Editing a nanobody against a phage head-tail joining protein

The target is a phage head-tail joining protein, with this sequence: MLTINAPIFDIDGSEIIDDPDQSGLSQFGRRNSRVATLDGGASVNDFGYSDADRTLDIEWRPASRGQADNVARMVKAYSRLIVSCREGCFLGAPDQFTPGENTVHLRIFVERRLDQ

The starting nanobody, numbered sequentially rather than by an antibody scheme, is: QVQLQESGGGLVAAGGSLRLSCAASGNVGSIIMTGWYRQAPGKERELVASILVDGEPNYADSVKGRFTISRDNAKNTVYLAMASLKPEDTAVYYCAARTKDIDPERYRGYGGYDYWGQGTQVTVSS

This is the structural model for those sequences.
């Protein structure tokens, strides 16, 4: 279970995703076997990221068309969204929102964690 | 679950100041954002200010420069310092908290989270 939230109070500013595709969430914590610097590469820790590469990919089957439309609205309305899930709570910029035939994909560049 | 208790409301002359407090109890570690809404008679409820758990504030345009939201993590309390108060600031002020706890039955109609205080009246006399 995961929630997508507006960065301020918004009367429709939360959507609950009961069964998200796990592939998108694991990408945030992915380990990387390479080490590179950020200005000519990036440094990597146990989660396999640099600040420049920190991405959440969320893919799910919407509970309704209304849910997909409301996520699209929030993506357009806000420069940042909050994602809360078992792995943590993240503030980030939506980069890509792709509605497909059966599933919806939202990519978020994580700015910072809120649960540390 | 989280409980919220507002305090600090009252009657104040125009140009005066008040500080509202919102004390949180229960599962306070789950809170990711706390905010203040207000509702004047005959008007819709509006966001006044919010603060993320890491201290980043956000303000409605109508209160920028006059109101300051802050938090005291040791006391689990969020404050709204209101200065240069005007009669149009007269309203019931509600504290609200958004949590990372996921309860589908509680995400309806108010930004998806979850817990509201009972409100505190602020009256600004001309």
């Amino acid at each position: 279970m995961l929630t997508i939230n507006a960065p301020i109070f918004d009367i429709d500013g939360s959507e609950i995703i009961d069964d998200p595709d796990q592939s998108g969430l694991s990408q945030f914590g992915r380990r990387n076997s390479r080490v590179a610097t950020l200005d000519g590469g990036a440094s990597v820790n146990d989660f396999g990221y640099s600040d420049a590469d920190r991405t959440l990919d969320i893919e799910w089957r919407p509970a309704s068309r209304g849910q997909a439309d409301n996520v699209a609205r929030m993506v357009k309305a806000y420069s940042r969204l909050i994602v809360s899930c078992r792995e943590g709570c993240f503030l980030g910029a939506p980069d890509q929102f792709t509605p497909g035939e059966n599933t919806v994909h939202l990519r978020i560049f994580v700015e910072r964690r809120l649960d540390q | 679950q989280v409980q919220l208790q507002e305090s600090g409301g009252g009657l104040v002359a125009a140009g005066g100041s008040l500080r509202l407090s919102c004390a949180a109890s229960g599962n306070v570690g789950s809170i990711i954002m706390t905010g203040w809404y207000r509702q004047a008679p005959g008007k819709e409820r509006e966001l006044v200010a919010s603060i993320l758990v890491d201290g980043e504030p956000n303000y409605a345009d109508s209160v920028k420069g006059r109101f300051t939201i802050s938090r005291d993590n040791a006391k689990n309390t969020v404050y709204l310092a209101m200065a240069s108060l005007k009669p149009e600031d007269t309203a019931v002020y509600y504290c609200a908290a958004r949590t990372k706890d996921i309860d589908p039955e509680r995400y309806r109609g108010y930004g998806g989270y979850d817990y509201w205080g009972q409100g505190t009246q602020v009256t600004v006399s001309s």

All structures and binding outcomes here are computed predictions, not measurements.

Binder Lys100, in CDR3, hydrogen-bonds through its backbone to target Ser84. Does the Lys100Ser variant outperform the parent sequence, here the starting design?

Result: No, predicted performance is on par. Ser100 only grazes target Ser84, suggesting that the lysine contributes little here. The edit is not kept.

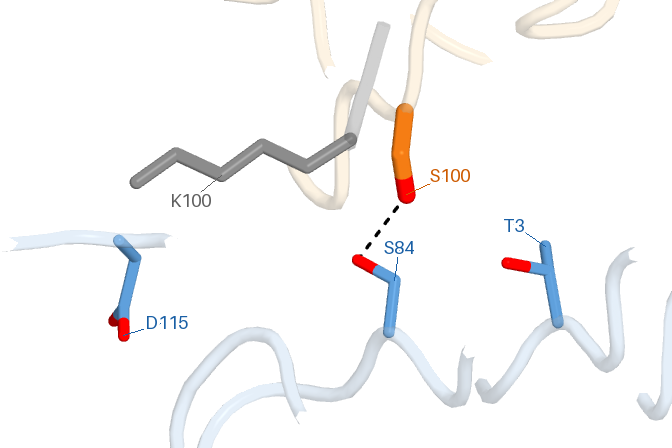
Lys100Ser, with the old side chain in gray, the new one in orange, and target Thr3, Ser84 and Asp115 in blue. In every panel, a dashed line is a polar contact in that particular model; some don't hold up in repeat predictions, and the text doesn't count them.

Binder Glu56, in CDR2, forms salt bridges with target Arg80 and Arg112. What is the effect of Glu56Lys?

Result: Unfavorable; predicted binding suffers. The variant cannot be placed reliably, probably because a positive side chain now faces positive arginines. Glu56 stays.

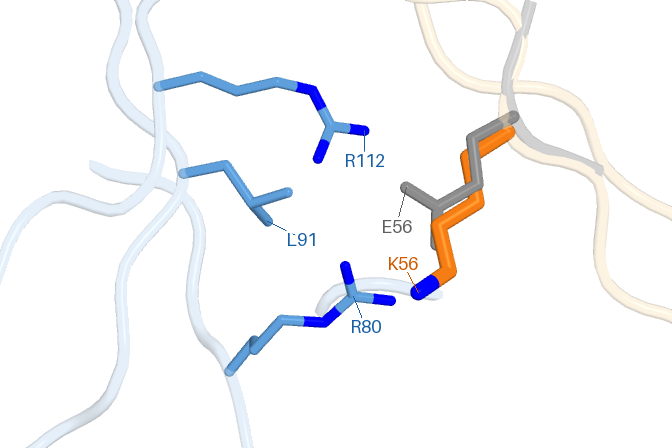
Glu56Lys overlaid on the parent's pose, with target Arg80, Leu91 and Arg112.

Binder Arg98, in CDR3, rests against target Asn5 and hydrogen-bonds to the backbone of target Ala6. What is the verdict on Arg98Met?

Result: Favorable; predicted binding is stronger. Met98 keeps the Asn5 contact without the hydrogen bond, while binder Met33 loses target Ile8. An uncharged side chain may be easier to bury on this partly nonpolar surface. Arg98Met enters the parent sequence.

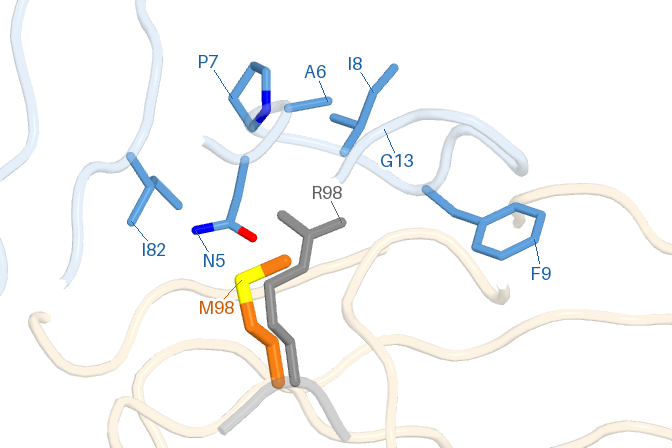
Arg98Met with target Asn5, Ala6, Pro7 and Ile82.

In CDR1, binder Met33 lies against target Pro7. Binder Asn58 (CDR2) brushes target Ile8, and Gly112 (CDR3) skims target Asn5 and Ser14. Do Met33Gly, Asn58Thr and Gly112Asp make a gain-of-binding variant?

Result: No, the predicted loss is large. No dependable pose emerges. Removing the side chain that covers target Pro7 could leave a gap, though the other edits may share the blame. None is kept.

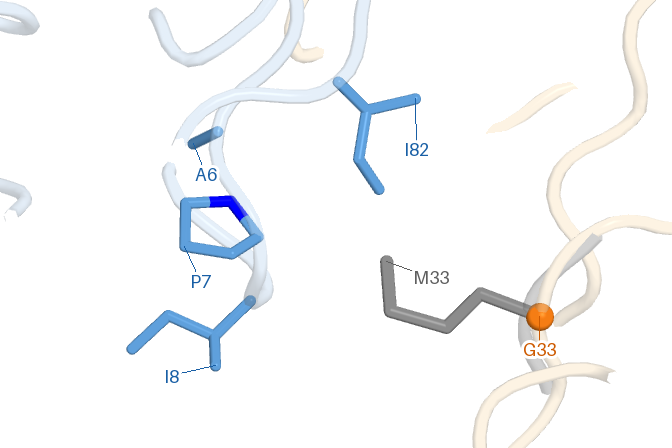
Met33Gly overlaid on the parent's pose, with target Pro7, Ile8 and Ile82.

In CDR3, Pro104 contacts target Met1, while Tyr107 touches target Ser14 and Ile16 and hydrogen-bonds to the Ser14 backbone. Binder Gly111 grazes target Asp10, Ile11, Gly13 and Ser14. Does the variant with Pro104Gly, Tyr107Asn and Gly111Asn bind more tightly?

Result: No, predicted binding is essentially unchanged. Gly104 and Asn107 make no lasting contact, but Asn111 meets target Phe9, Asp10 and Ile11, hydrogen-bonding to the Ile11 backbone. Binder Lys100 reaches target Asp115, and binder Arg108 hydrogen-bonds to target Thr3. Gains may offset losses. The parent sequence stands.

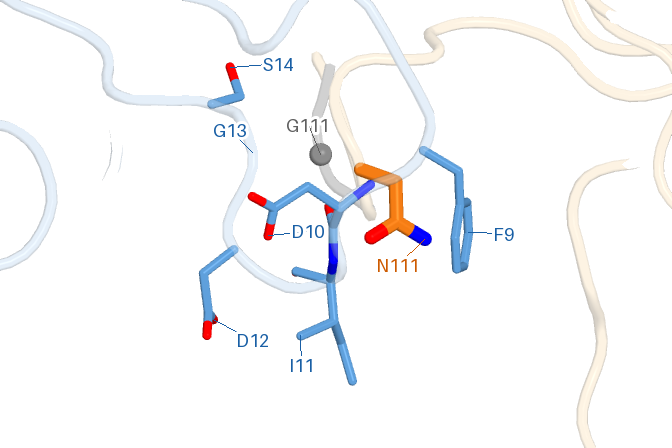
Gly111Asn with target Phe9, Asp10 and Ile11.

Binder Leu52, in CDR2, lightly touches target Ile82, Leu91 and Arg112. In CDR3, Gly112 skims target Asn5 and Ser14, and Tyr113 leans on target Phe9. How do Leu52Glu, Gly112Asn and Tyr113Gly alter recognition of the target?

Result: Predicted recognition worsens sharply. The pose is uncertain. Losing the ring beside target Phe9 and bringing a charge near nonpolar residues are both plausible costs. The edits are dropped.

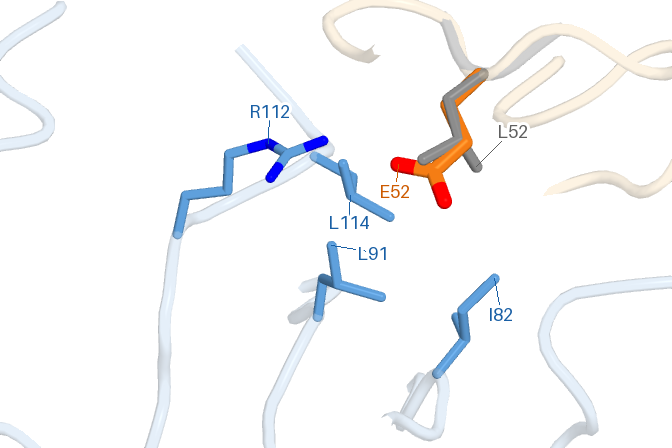
Leu52Glu overlaid on the parent's pose, with target Ile82, Leu91 and Arg112.

Within CDR3, Met98 contacts target Asn5, Ile102 covers target Met1, Thr3 and Ile16, and Tyr113 meets target Phe9. Does the variant with Met98Leu, Ile102Phe and Tyr113Phe outperform the parent sequence?

Result: No, it is predicted to underperform. Leu98 retains target Asn5, but Phe102 holds only target Thr3 and Ile16, and Phe113 has no stable partner. Among other shifts, binder Tyr107 trades its packing for a hydrogen bond to the backbone of target Ile11. Shape, or the missing tyrosine hydroxyl, may matter despite the similar chemistry. Nothing carries forward.

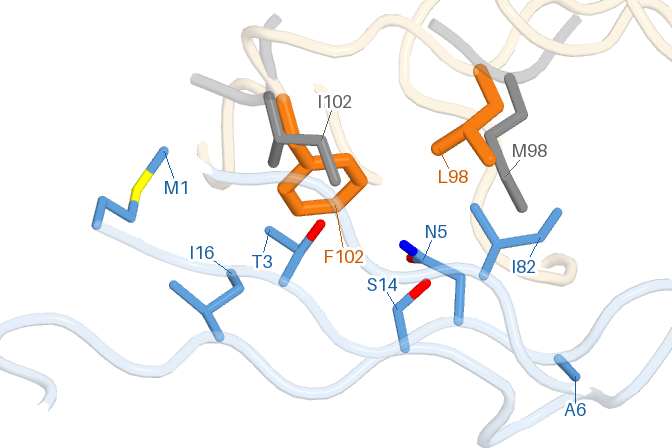
Ile102Phe and Met98Leu with target Met1, Thr3, Asn5 and Ile16.

Binder Leu52 grazes target Ile82, Leu91 and Arg112. In CDR3, Ile102 covers target Met1, Thr3 and Ile16, and Tyr110 brushes target Phe9 and Ile11. What is the effect of Leu52Arg, Ile102Pro and Tyr110Phe?

Result: Unfavorable; modelled binding suffers. Pro102 loses target Ile16, and Phe110 only skims target Ile11. Arg52 lies against target Leu91 but close to target Arg112, and binder Glu56 loses its salt bridges. Repulsion between the arginines may contribute. The parent sequence is retained.

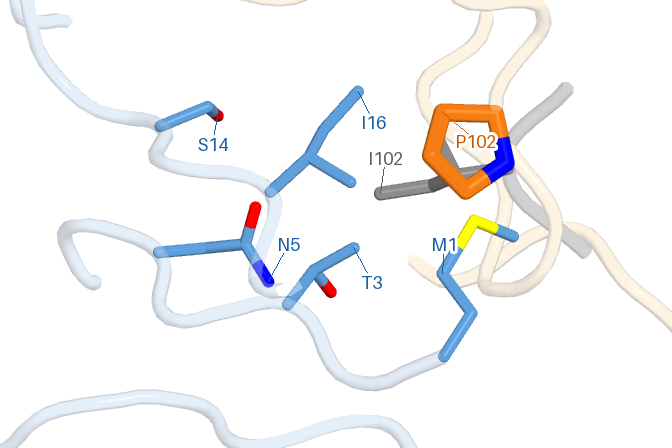
Ile102Pro with target Met1, Thr3 and Ile16.

Binder Ile32, in CDR1, rests on target Cys89, Leu52 skirts the patch around target Leu91, and Tyr113 contacts target Phe9. What is the verdict on Ile32Leu, Leu52Asn and Tyr113Asp?

Result: Unfavorable; predicted binding is much weaker. There is no trustworthy pose to inspect, but Asn52 and Asp113 probably suit their nonpolar surroundings poorly. The edits are discarded.

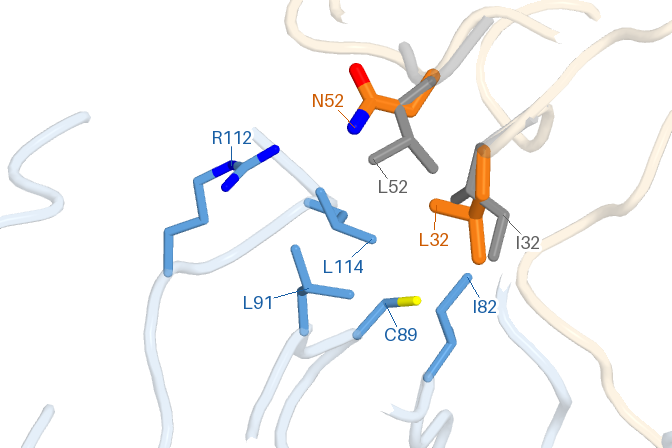
Leu52Asn and Ile32Leu overlaid on the parent's pose, with target Ile82, Cys89 and Leu91.

Binder Asp54, in CDR2, forms a salt bridge with target Arg112. Binder Ile102 covers target Met1, Thr3 and Ile16, and Gly111 brushes the loop around target Ile11. Do Asp54Gln, Ile102Leu and Gly111Arg make a gain-of-binding variant?

Result: No, computed binding falls steeply. The variant has no reliable placement. Glutamine lacks the charge for the salt bridge, and arginine may crowd the target loop. The parent sequence stands.

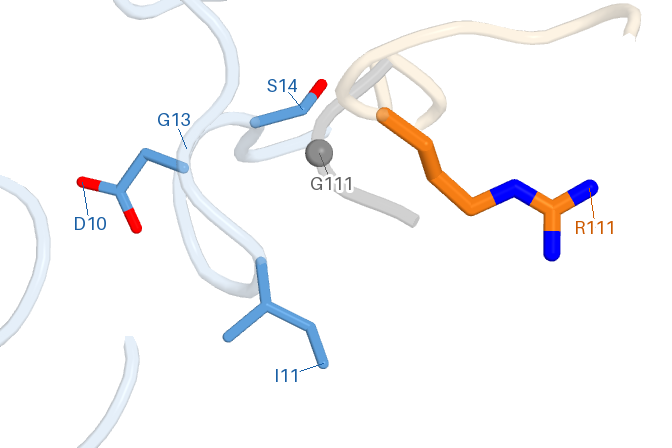
Gly111Arg overlaid on the parent's pose, with target Asp10, Ile11, Gly13 and Ser14.

Starting from those same contacts, including the bridge from binder Asp54 to target Arg112, does a variant with Asp54Val, Ile102Leu and Gly111Leu bind more tightly?

Result: No, predicted binding is far weaker. The pose is again unresolved. Both this variant and the previous one remove the acid at binder position 54, add bulk at 111 and carry Leu102, so they cannot separate these causes. No edit is kept.

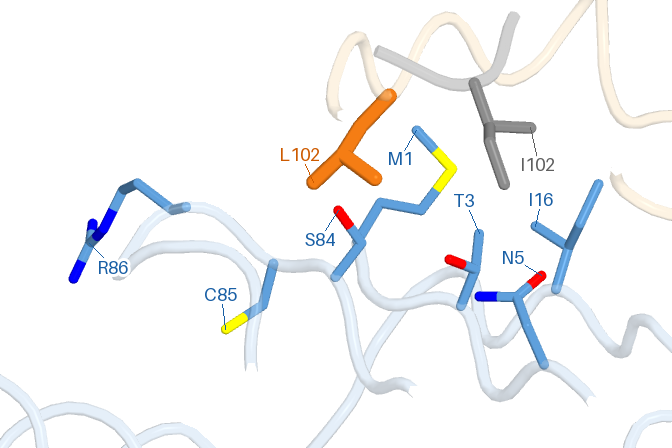
Ile102Leu with target Met1, Thr3, Ile16 and Ser84.

Binder Glu56 pairs with target Arg80 and Arg112. In CDR3, Gly109 grazes target Ile11, and Tyr110 brushes target Phe9 and Ile11. How do Glu56Leu, Gly109Leu and Tyr110Glu alter recognition?

Result: Predicted recognition worsens. The binder shifts, Leu56 rests against target Arg80 without a salt bridge, and Leu109 and Glu110 find no consistent contact. Together with Glu56Lys, this suggests that the negative charge at 56 matters. The edits are dropped.

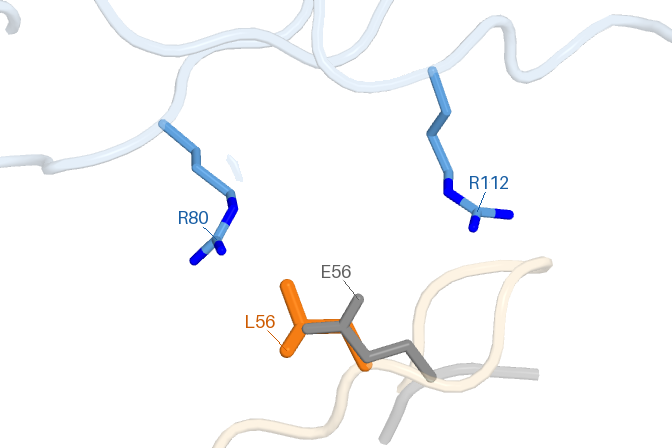
Glu56Leu with target Arg80 and Arg112.

Binder Val53, in CDR2, sits against target Leu114. Binder Ile102 covers target Met1, Thr3 and Ile16, and Gly111 skims the loop around target Ile11. Does the variant with Val53Leu, Ile102Asn and Gly111Thr outperform the parent sequence?

Result: No, it is predicted to underperform by a wide margin. No clear pose is available to explain this. Polar Asn102 may be a poor partner for target Met1 and Ile16, but its effect is not isolated. Nothing carries forward.

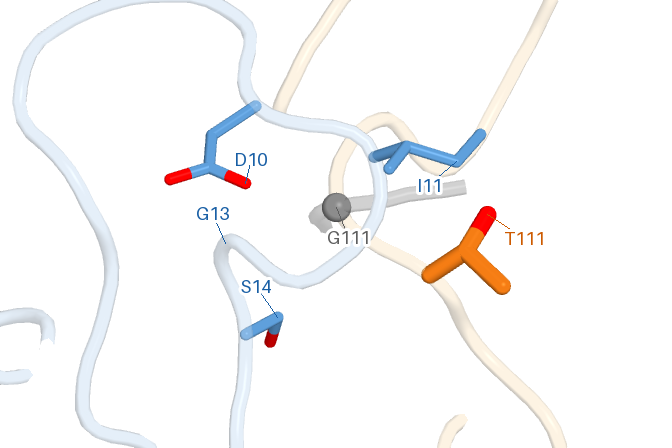
Gly111Thr with target Asp10, Ile11, Gly13 and Ser14.

Binder Ile102 lies across target Met1, Thr3 and Ile16. What is the effect of Ile102Leu alone?

Result: Neutral; predicted binding is about the same. Leu102 keeps target Met1 and exchanges the others for target Ser84 and Cys85, while binder Tyr107 stops packing against target Ser14. Either isomer seems acceptable, which points to positions 54 and 111 in the earlier losses involving Leu102. The parent sequence keeps Ile102.

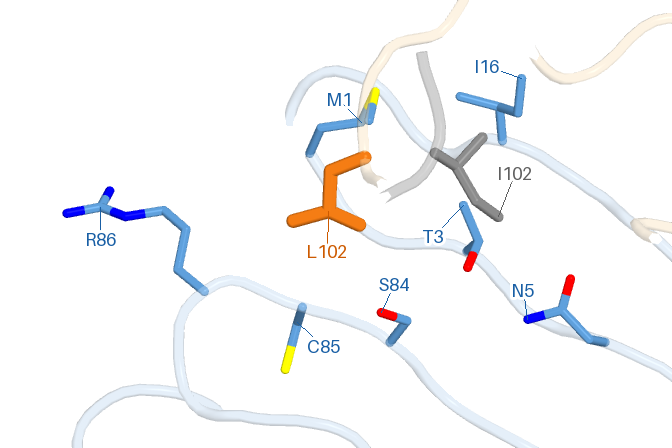
Ile102Leu with target Met1, Thr3, Ile16, Ser84 and Cys85.

Binder Asp54 bridges to target Arg112, Tyr107 contacts target Ser14 and Ile16, and Tyr113 leans on target Phe9. What is the verdict on Asp54Arg, Tyr107Phe and Tyr113Asn?

Result: Unfavorable; much weaker binding is predicted. The complex cannot be modelled with confidence. Arg54 would face a like charge, Phe107 lacks a hydroxyl and Asn113 lacks a ring, so several costs may add up. None of the edits is kept.

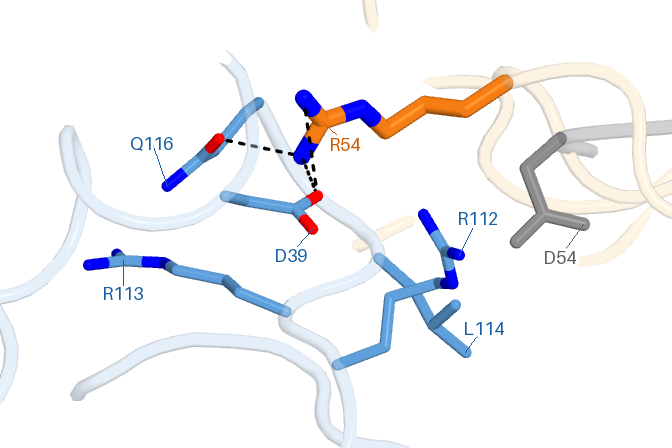
Asp54Arg with target Arg112, Arg113 and Leu114.

Binder Met33 contacts target Pro7, Leu52 grazes target Ile82, Leu91 and Arg112, and Ile102 covers target Met1, Thr3 and Ile16. Do Met33Leu, Leu52Tyr and Ile102Leu make a gain-of-binding variant?

Result: Yes, the predicted gain is large. Leu33 retains target Pro7, Tyr52 settles against target Leu91 and Leu114, and Leu102 meets target Met1, Ser84 and Cys85. Binder Ile32, Asp54 and Met98 gain packing with target Leu114, Arg112 and Ile82, respectively. The tyrosine ring may fill space that leucine leaves open. Ile102Leu alone is neutral, but no variant isolates Tyr52 from Leu33. All three edits enter the parent sequence.

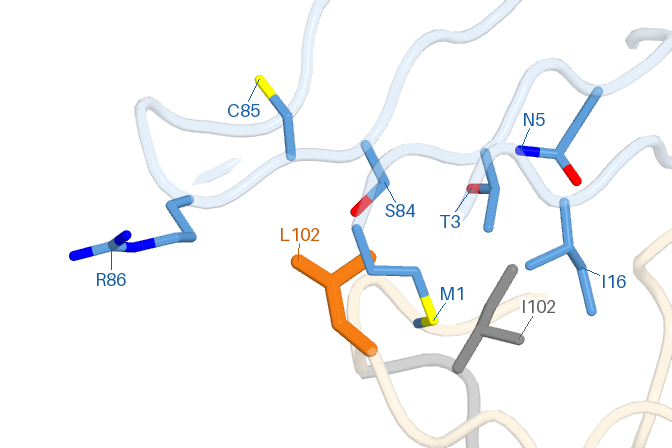
Ile102Leu with target Met1, Ser84 and Cys85.

Binder Asp54 now presses against target Arg112 as well as bridging to it. Binder Leu102 contacts target Met1, Ser84 and Cys85, and Gly111 brushes the loop around target Ile11. Does the variant with Asp54Glu, Leu102Ser and Gly111Thr bind more tightly?

Result: No, binding is expected to be far weaker. No reliable pose is found even though the charge is preserved. Glutamate may be too long, serine too small and polar, or threonine awkward in place of glycine. The parent sequence stands.

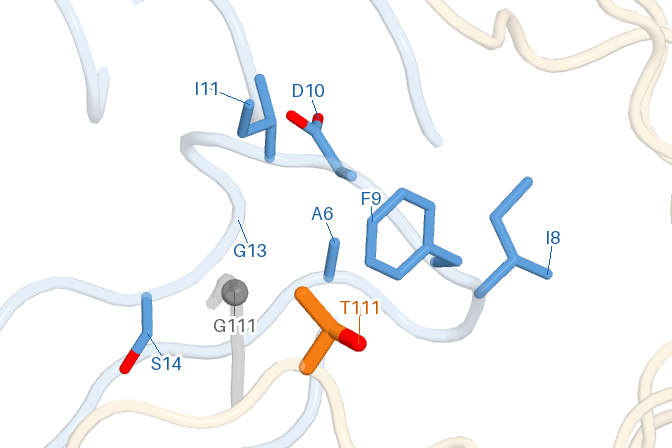
Gly111Thr with target Phe9, Asp10, Ile11 and Ser14.

Binder Tyr52 rests on target Leu91 and Leu114, Met98 on target Asn5 and Ile82, and Leu102 on target Met1, Ser84 and Cys85. How do Tyr52Leu, Met98Arg and Leu102Ile alter recognition?

Result: Predicted recognition worsens greatly. The binder shifts, leaving Leu52 and Ile102 with only glancing contacts, while Arg98 hydrogen-bonds to the backbone of target Ala6. Binder Leu33 and Tyr113 lose target Pro7, and Ile32 loses target Leu114. This variant is the starting design plus Met33Leu, so Leu33 alone appears unable to sustain the gain. The reversions are not kept.

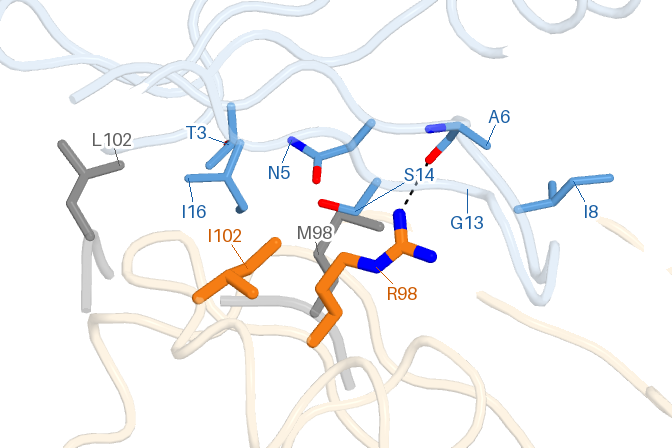
Met98Arg and Leu102Ile with target Thr3, Asn5, Ala6 and Ile16.

The best design carries Met33Leu, Leu52Tyr, Arg98Met and Ile102Leu, and is predicted to bind far better than the start, with a confidently modelled interface. Its sequence is: QVQLQESGGGLVAAGGSLRLSCAASGNVGSIILTGWYRQAPGKERELVASIYVDGEPNYADSVKGRFTISRDNAKNTVYLAMASLKPEDTAVYYCAAMTKDLDPERYRGYGGYDYWGQGTQVTVSS

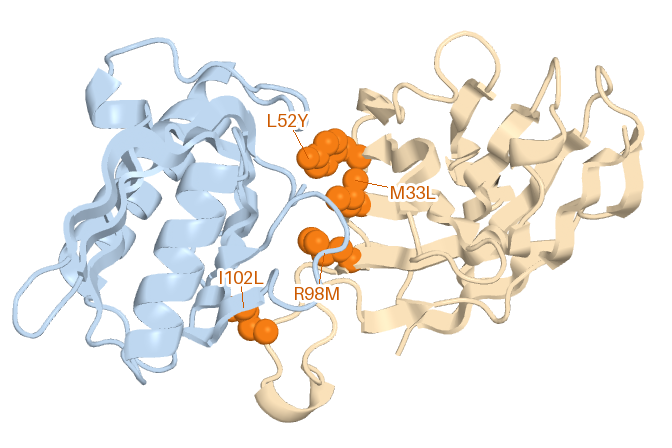
The final complex, with the target in pale blue, the binder in pale orange and side chains that differ from the start as orange spheres.

The predictions favor close nonpolar packing bordered by acidic residues. On the binder, that means uncharged Met98 against target Asn5 and Ile82, and aromatic Tyr52, with Ile32 and Val53, over target Cys89, Leu91 and Leu114. Position 102 suits leucine or isoleucine beside target Met1, and position 33 suits leucine or methionine on target Pro7. Binder Tyr113 and framework Tyr37 and Trp116 surround target Phe9. Binder Asp54 pairs with target Arg112, and Glu56 with target Arg80 and Arg112. Binder positions 100, 104 and 107 appear more forgiving.

The predictions disfavor removing or reversing the charge of binder Glu56, and putting arginine at 98. Less certainly, because the evidence comes from combined edits, they also favor keeping Asp54 and Tyr113 intact and avoiding glycine at 33, charged or small polar residues at 52, and small polar residues at 102.